The target is a glutamine amidotransferase from Microbacteriaceae.

Target sequence: MSRVALVLRHADEIHLGNLEQVLIEHGYAVRYVDTLSADGVQGIDPAAADLFVVLGGEMGVYQADEFPVLAEEVQLLADRLAARRPVFGVCLGAQLMASALGSSVYRGPSNEIGYRLVEPTEAGQDSPLRHVNGIPMMQWHSDTFDLPAGTTRLAGSTAYGNEAFAIEDWALAVQFHPELTAEMHEQWLASSEAEVRAEGLNPDELRRERTEHSEAMQQASRALFSEWLSGLPGGAADPRRTP

Starting nanobody, numbered sequentially along the chain: QVQLQESGGGLVQAGGSLRLSCAASGGTFRIGSMAWFRQAPGKAREFAAGINWNNGNTDYEDSVKGRFTISRDNAKNTMYLQMNSLKPEDTAVYYCAASPFGLASGFGYEKYFGYWGKGTQVTVSS

In silico complex, binder last:
Amino acid sequence: MSRVALVLRHADEIHLGNLEQVLIEHGYAVRYVDTLSADGVQGIDPAAADLFVVLGGEMGVYQADEFPVLAEEVQLLADRLAARRPVFGVCLGAQLMASALGSSVYRGPSNEIGYRLVEPTEAGQDSPLRHVNGIPMMQWHSDTFDLPAGTTRLAGSTAYGNEAFAIEDWALAVQFHPELTAEMHEQWLASSEAEVRAEGLNPDELRRERTEHSEAMQQASRALFSEWLSGLPGGAADPRRTP
Amino acid sequence: QVQLQESGGGLVQAGGSLRLSCAASGGTFRIGSMAWFRQAPGKAREFAAGINWNNGNTDYEDSVKGRFTISRDNAKNTMYLQMNSLKPEDTAVYYCAASPFGLASGFGYEKYFGYWGKGTQVTVSS
Repeated sequence: MSRVALVLRHADEIHLGNLEQVLIEHGYAVRYVDTLSADGVQGIDPAAADLFVVLGGEMGVYQADEFPVLAEEVQLLADRLAARRPVFGVCLGAQLMASALGSSVYRGPSNEIGYRLVEPTEAGQDSPLRHVNGIPMMQWHSDTFDLPAGTTRLAGSTAYGNEAFAIEDWALAVQFHPELTAEMHEQWLASSEAEVRAEGLNPDELRRERTEHSEAMQQASRALFSEWLSGLPGGAADPRRTP
Repeated sequence: QVQLQESGGGLVQAGGSLRLSCAASGGTFRIGSMAWFRQAPGKAREFAAGINWNNGNTDYEDSVKGRFTISRDNAKNTMYLQMNSLKPEDTAVYYCAASPFGLASGFGYEKYFGYWGKGTQVTVSS
């Protein structure tokens, strides 16, 4: 039987992007869960599935009083993390993981939007995060988090000190968007042009950044994710299953 | 503080058309989705139509599919509902609702909508 990657998604327009083929090459069957459905995350066994992937979204973790589904998802992830089962979180997903580990998630002092350098720490250079060194990663966030106790900080940016953290080799959280394709970036930018301009940014400058950086970012992101998957306990390190 | 303002309701004869508008204003509000819900006299409020604000994907309750068309103007933060071939059973108060979430299958669930308009009356006479 192939391994199962359960992908928790919070928006119809957000998906695995350029990371999906990496999962397939590593022998995973990909299964999406729409967390904003009738059932939400109810009935998901936190210890099941070989991997949880938690994608981004437009909500803030601190809105749990307004939207109880956020609290339910934080609890699901807390149970997953307590079971020490593999999890990878992206943007909102990283923030949900931080909250599940007891850290504060809050709106930061500035928006970080665009292709920006993410600087690995010393520990990050010794991890799959080394692949992003010197390569601008796609950022689109205004929320950040305190580093959870018992985790290792792997990266920061000029704007935010906490851009990635890990628990050993089985849990990884990244604030940037390694999944983003050039096509996804255009879709996000086109639907958010008024917001981007209101933040004092020029959409055409962001498109030029994409043209310059997107291919290298996608290659580095696939290398990061492939190395991380290969290091998982019982990971599919043999690509012969996908010739 | 987000404010949702409906307009365009009124009295119309069966077979006629109306166009509802909902303008969003006030504060730093991110719209991920918007929807129209409706409440007929003596009945529970029900989903009519929804739209994902980011990718434009839509969903409709079966009873209005093919007759109602939802659309958006992101620059004006305004959602529209074009209602054609109206029937007496379409008589209801129509509520605009907004969610920060980019919904796919969740449009029919009020729990995902944090902001609501006051509603606009639509009356379809035989």

All structures and outcomes here are computed, and none has been confirmed by experiment.

The first step is S105R, in the binder's CDR3, and it is predicted to weaken binding. The serine hydrogen-bonds to target D34 through both backbone and side chain. Arginine could in principle pair with an aspartate, but the variant has no reliable pose, suggesting that its long side chain cannot reproduce this close fit.

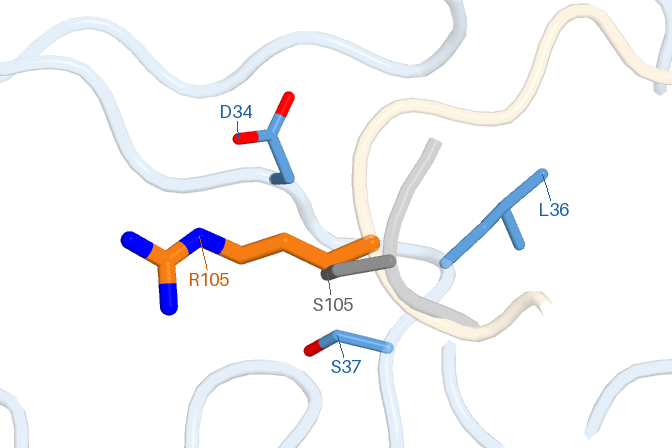
S105R near target D34, L36 and S37, with the old side chain gray, the new one orange and target residues blue. In every panel, a dashed line is a polar contact in that particular model; a bond that most other predictions lack is treated as absent in the text.

Variant G102L, also in CDR3, shows a computed loss in affinity. The glycine makes a backbone-to-backbone hydrogen bond with target D12, and with leucine the binder's placement becomes uncertain. A bulky side chain probably obstructs the approach of the two backbones.

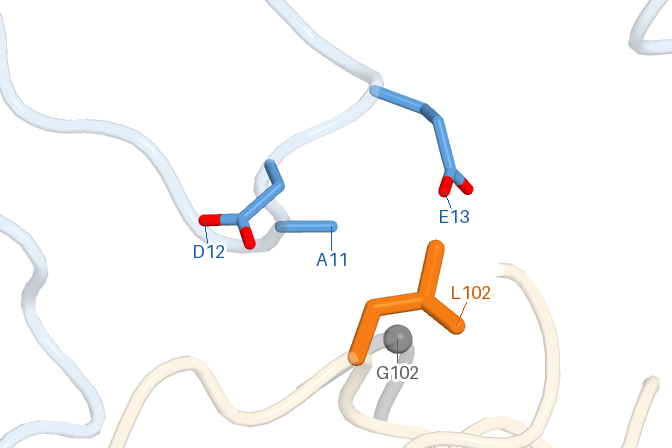
G102L beside target A11, D12 and E13.

There is reason to expect that R30S in CDR1, together with F113Y in CDR3, makes binding weaker. Binder R30 only grazes target E58 and E195, as binder F113 does target F67, and the variant finds no settled pose. Losing a positive charge near two glutamates may matter, but the replacements cannot be judged separately.

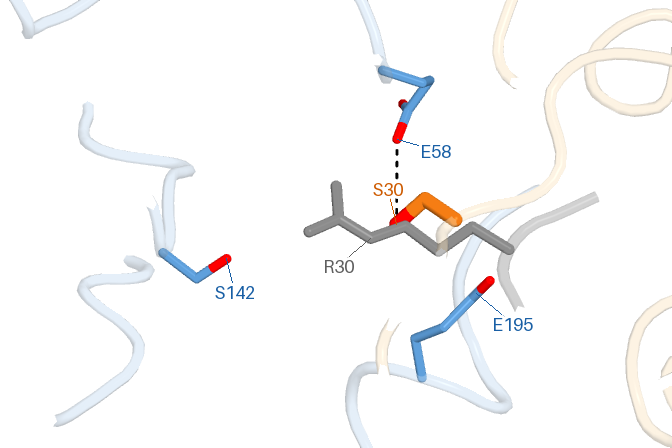
R30S with target E58, S142 and E195.

Predicted affinity for the variant combining N54Y in CDR2 with G102T goes down. The asparagine packs and hydrogen-bonds against target E13, while the glycine holds the backbone of target D12. No dependable pose emerges, and either enlarged side chain could be crowding this acidic loop.

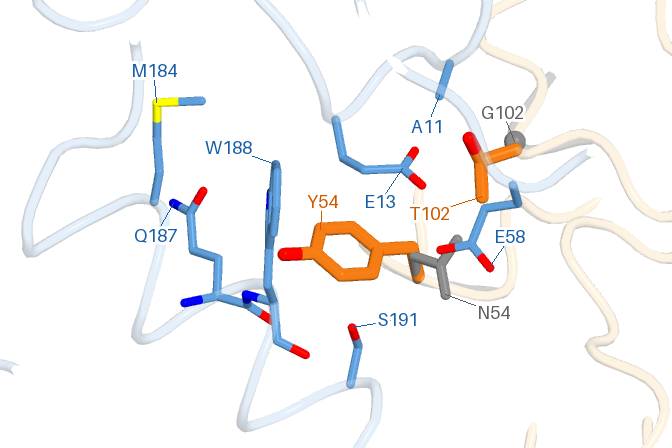
N54Y and G102T laid onto the earlier design's pose, near target A11, E13, Q187 and S191.

Swapping in N54S alone is expected to give a stronger binder. Serine gives up the hydrogen bond to target E13 but still packs against it, and now also contacts target Q187 and hydrogen-bonds to its backbone. Elsewhere, binder R30 gains a salt bridge to E13, while binder G106 loses its backbone bond to target L36. The smaller residue may let the binder settle closer to the helix bearing Q187. This variant becomes the current lead.

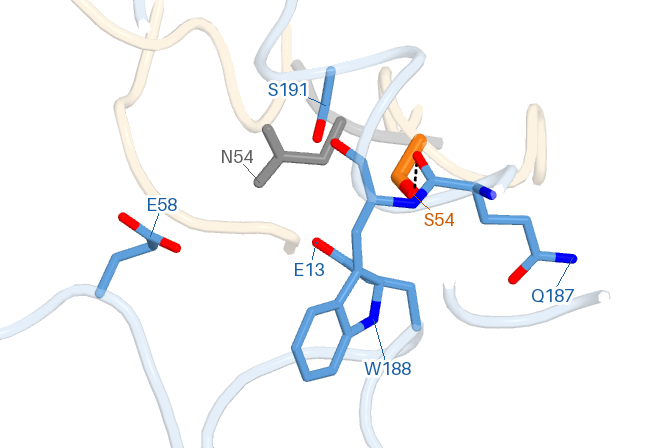
N54S among target E13, E58, Q187 and S191.

Variant Y112V, in CDR3, shows a large computed loss in affinity against the current lead. The tyrosine rests on target L36 and hydrogen-bonds to the backbone of target S37. Valine has neither the reach nor the hydroxyl, which may be why no clear pose is found.

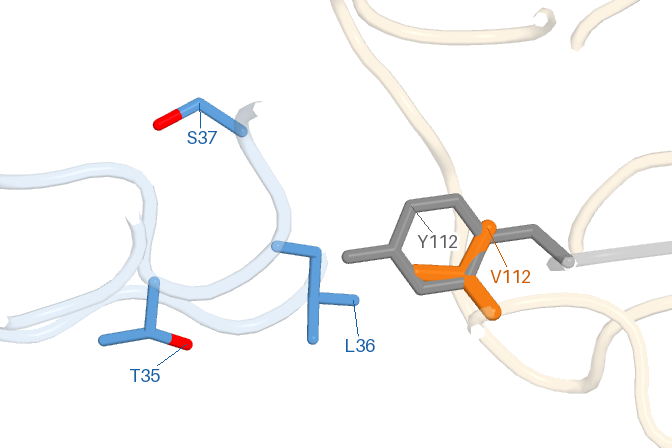
Y112V beside target T35, L36 and S37.

There is reason to expect that F101R makes binding much weaker. This CDR3 phenylalanine lies against target L36, E58, M59 and F67, a mostly hydrophobic patch. The arginine variant cannot be placed reliably, so a charged group appears to be a poor substitute for the ring, even with E58 nearby.

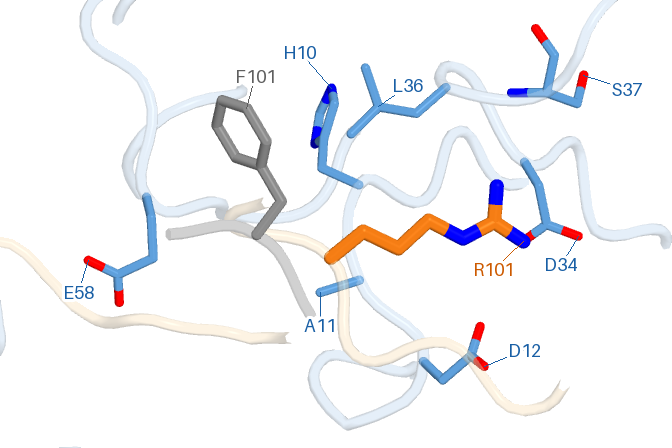
F101R with target D12, D34, L36 and E58.

Predicted affinity for the N52F variant falls sharply. The CDR2 asparagine hydrogen-bonds to target E13, and with phenylalanine the pose is unresolved. The ring cannot donate that bond and probably puts nonpolar bulk against a carboxylate.

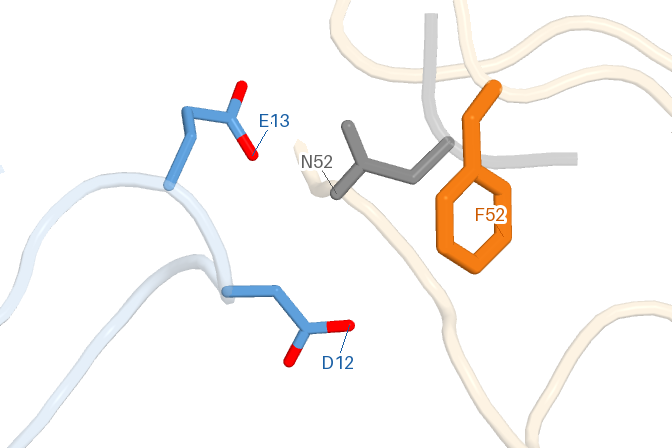
N52F next to target D12 and E13.

Swapping in R30S and S54N together is expected to leave a far weaker binder. In the current lead, binder R30 forms salt bridges with target E13 and E58, packs on S191 and hydrogen-bonds to S192, while binder S54 engages target E13 and Q187. The variant has no trustworthy pose. It undoes the earlier gain at position 54, so the arginine's share of the loss is unclear.

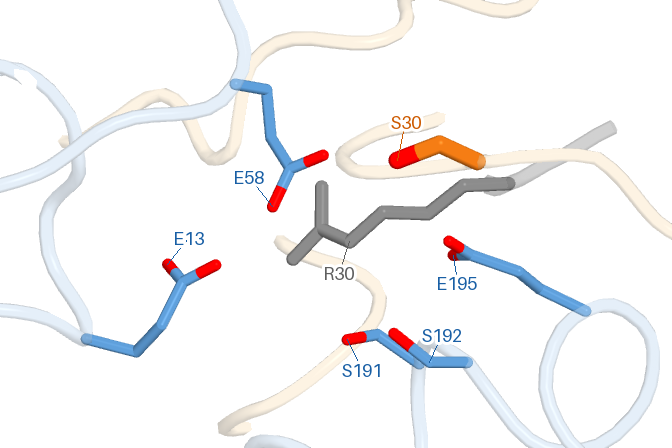
R30S laid onto the earlier design's pose, near target E13, E58, S191 and S192.

Variant G27S, in CDR1, shows a large computed loss in affinity. The glycine has no lasting contact with the target, yet the serine variant lacks a convincing pose. The contacts do not explain this result.

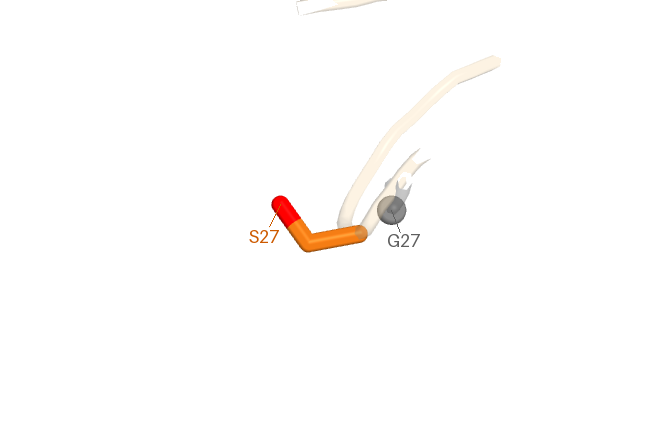
G27S, with no target residue close enough to be drawn.

There is reason to expect that G27N makes binding much weaker. Again no steady contact is at stake, and again the pose is uncertain. Glycine permits backbone angles that other residues resist, so it may shape the loop that presents binder R30.

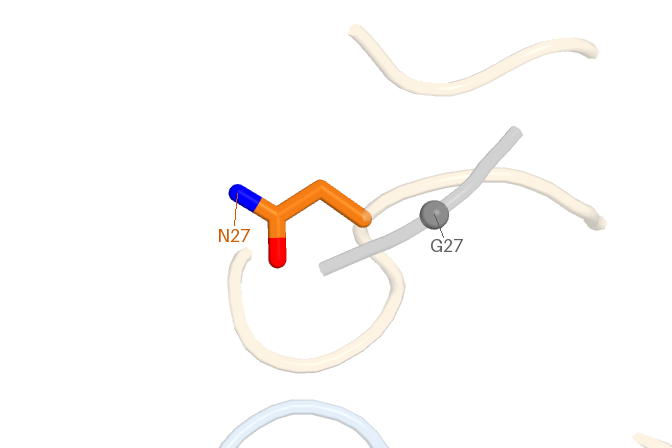
G27N laid onto the earlier design's pose, with no target residue close enough to be drawn.

Predicted affinity for the variant pairing R30L with G102A drops steeply. Leucine cannot form the arginine's salt bridges to target E13 and E58, and alanine adds a methyl group where the binder's backbone meets target D12. Either could account for the absence of a reliable pose.

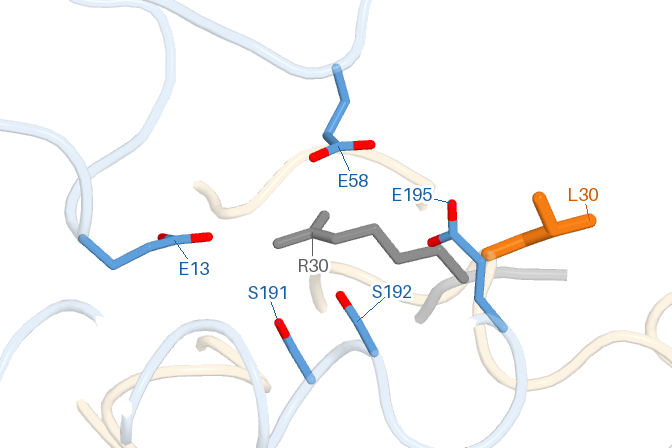
R30L laid onto the earlier design's pose, near target E13, E58, S192 and E195.

Swapping in P100R and Y109L, both in CDR3, is expected to give a far stronger binder. Where proline only brushes target E58, arginine forms salt bridges with both E58 and E195. Leucine keeps the tyrosine's packing on target A38 and adds S37, and binder R30 now packs on target E195. Pairing a positive charge with two glutamates is an attractive explanation, although neither replacement is tested alone. Both join S54 in the current lead.

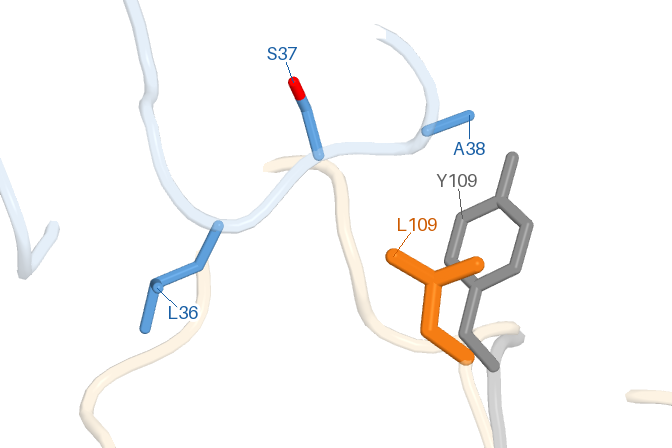
Y109L beside target L36, S37 and A38.

Variant S54K shows a large computed loss in affinity against this new lead. The serine here hydrogen-bonds to target E13, S191 and the backbone of Q187. Lysine trades those bonds for salt bridges with target E13 and E58. Binder R30 loses its bridge to E13 and gains one to E195, and binder T28 leaves target A198. The lysine seems to compete with R30 for an acidic partner, so new salt bridges need not mean a better interface.

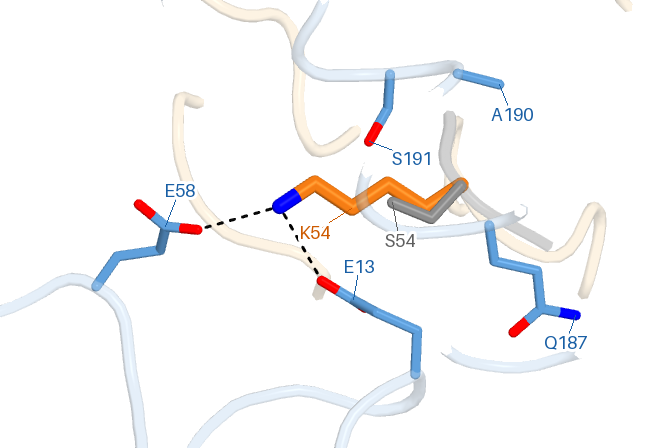
S54K among target E13, E58, Q187 and S191.

There is reason to expect that R100I makes binding much weaker. Isoleucine cannot make the salt bridges to target E58 and E195, and the variant has no well-defined pose. This supports a role for positive charge here, though it does not show what Y109L contributes.

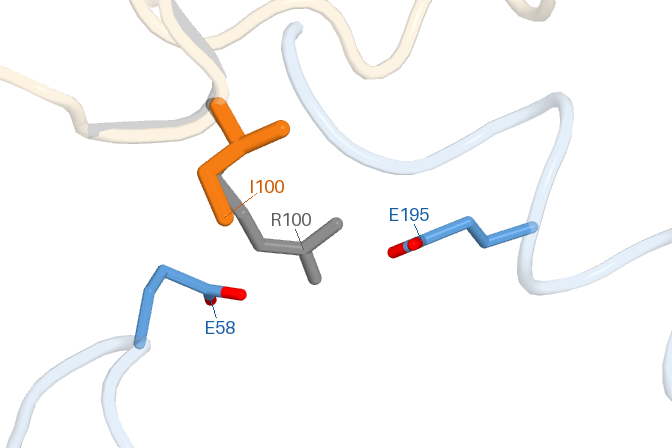
R100I laid onto the earlier design's pose, near target E58 and E195.

Predicted affinity for the variant with S54Y and L109F goes down sharply. Tyrosine packs against target E13, W188 and S191 but makes none of the serine's hydrogen bonds, while phenylalanine covers target S37 and A38 as leucine does. Binder R30 shifts its salt bridge from target E13 to E195 and loses its bond to S192. Binder S105 loses its backbone bond to target D34, although binder Y112 gains a bond to the backbone of target S37. Bulk at position 54 is a plausible cause, but L109F may contribute.

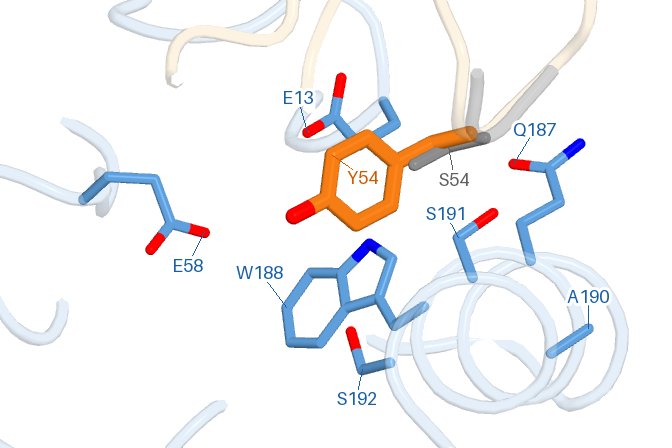
S54Y among target E13, Q187, W188 and S191.

Swapping in G102Y and Y112F is expected to leave a far weaker binder, with no dependable pose. In the current lead, binder Y112 packs on target L36 and F67, which phenylalanine could plausibly do too. A large ring at the glycine's backbone contact with target D12 seems the likelier problem, though the two effects are not separated.

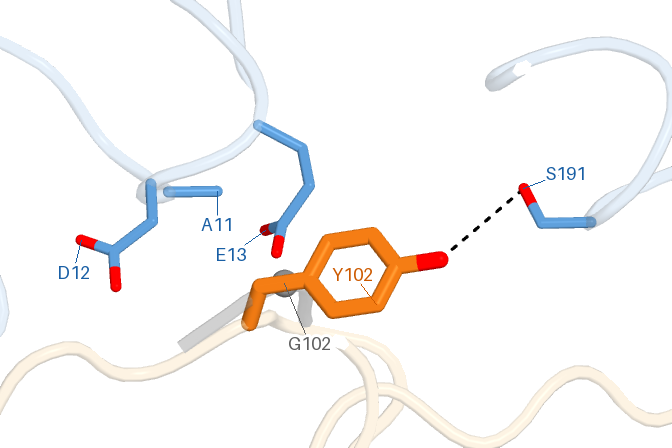
G102Y beside target A11, D12, E13 and S191.

The best design overall carries N54S, P100R and Y109L, and is predicted to bind far more strongly than the starting nanobody, with a confidently modelled interface.

Final sequence: QVQLQESGGGLVQAGGSLRLSCAASGGTFRIGSMAWFRQAPGKAREFAAGINWSNGNTDYEDSVKGRFTISRDNAKNTMYLQMNSLKPEDTAVYYCAASRFGLASGFGLEKYFGYWGKGTQVTVSS

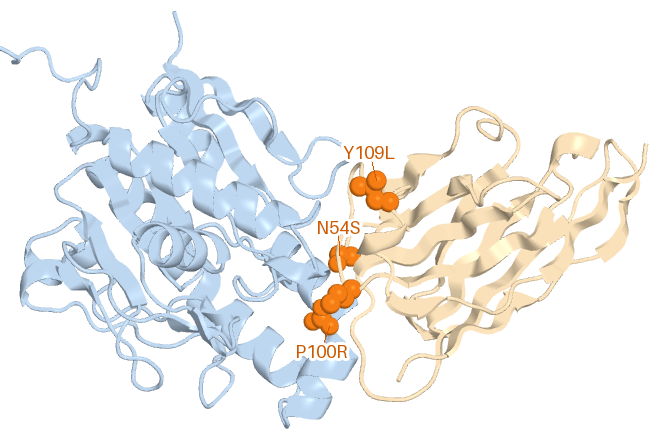
The whole final complex, with the target pale blue, the binder pale orange and the side chains that differ from the start as orange spheres.

The predictions favor a binder that meets the target's acidic E13, E58 and E195 with arginines at positions 30 and 100. Small polar side chains suit the neighboring sites: binder N52 at target E13, N55 and N57 at target D12, S105 at target D34, and S54 between target E13 and the helix bearing Q187 and S191. The hydrophobic patch of target L36, M59 and F67 is best served by the rings of binder F101 and Y112, with binder L103 alongside and L109 on target S37 and A38.

Glycine is favored at binder position 102, against the backbone of target D12, and at position 27, despite its lack of steady contacts. The changes to avoid are bulk at binder positions 52, 54 and 102, shortening the side chain at 112, and removing either arginine. Positive charge is not favored everywhere on this acidic surface, since it lowers predicted affinity at binder positions 54, 101 and 105.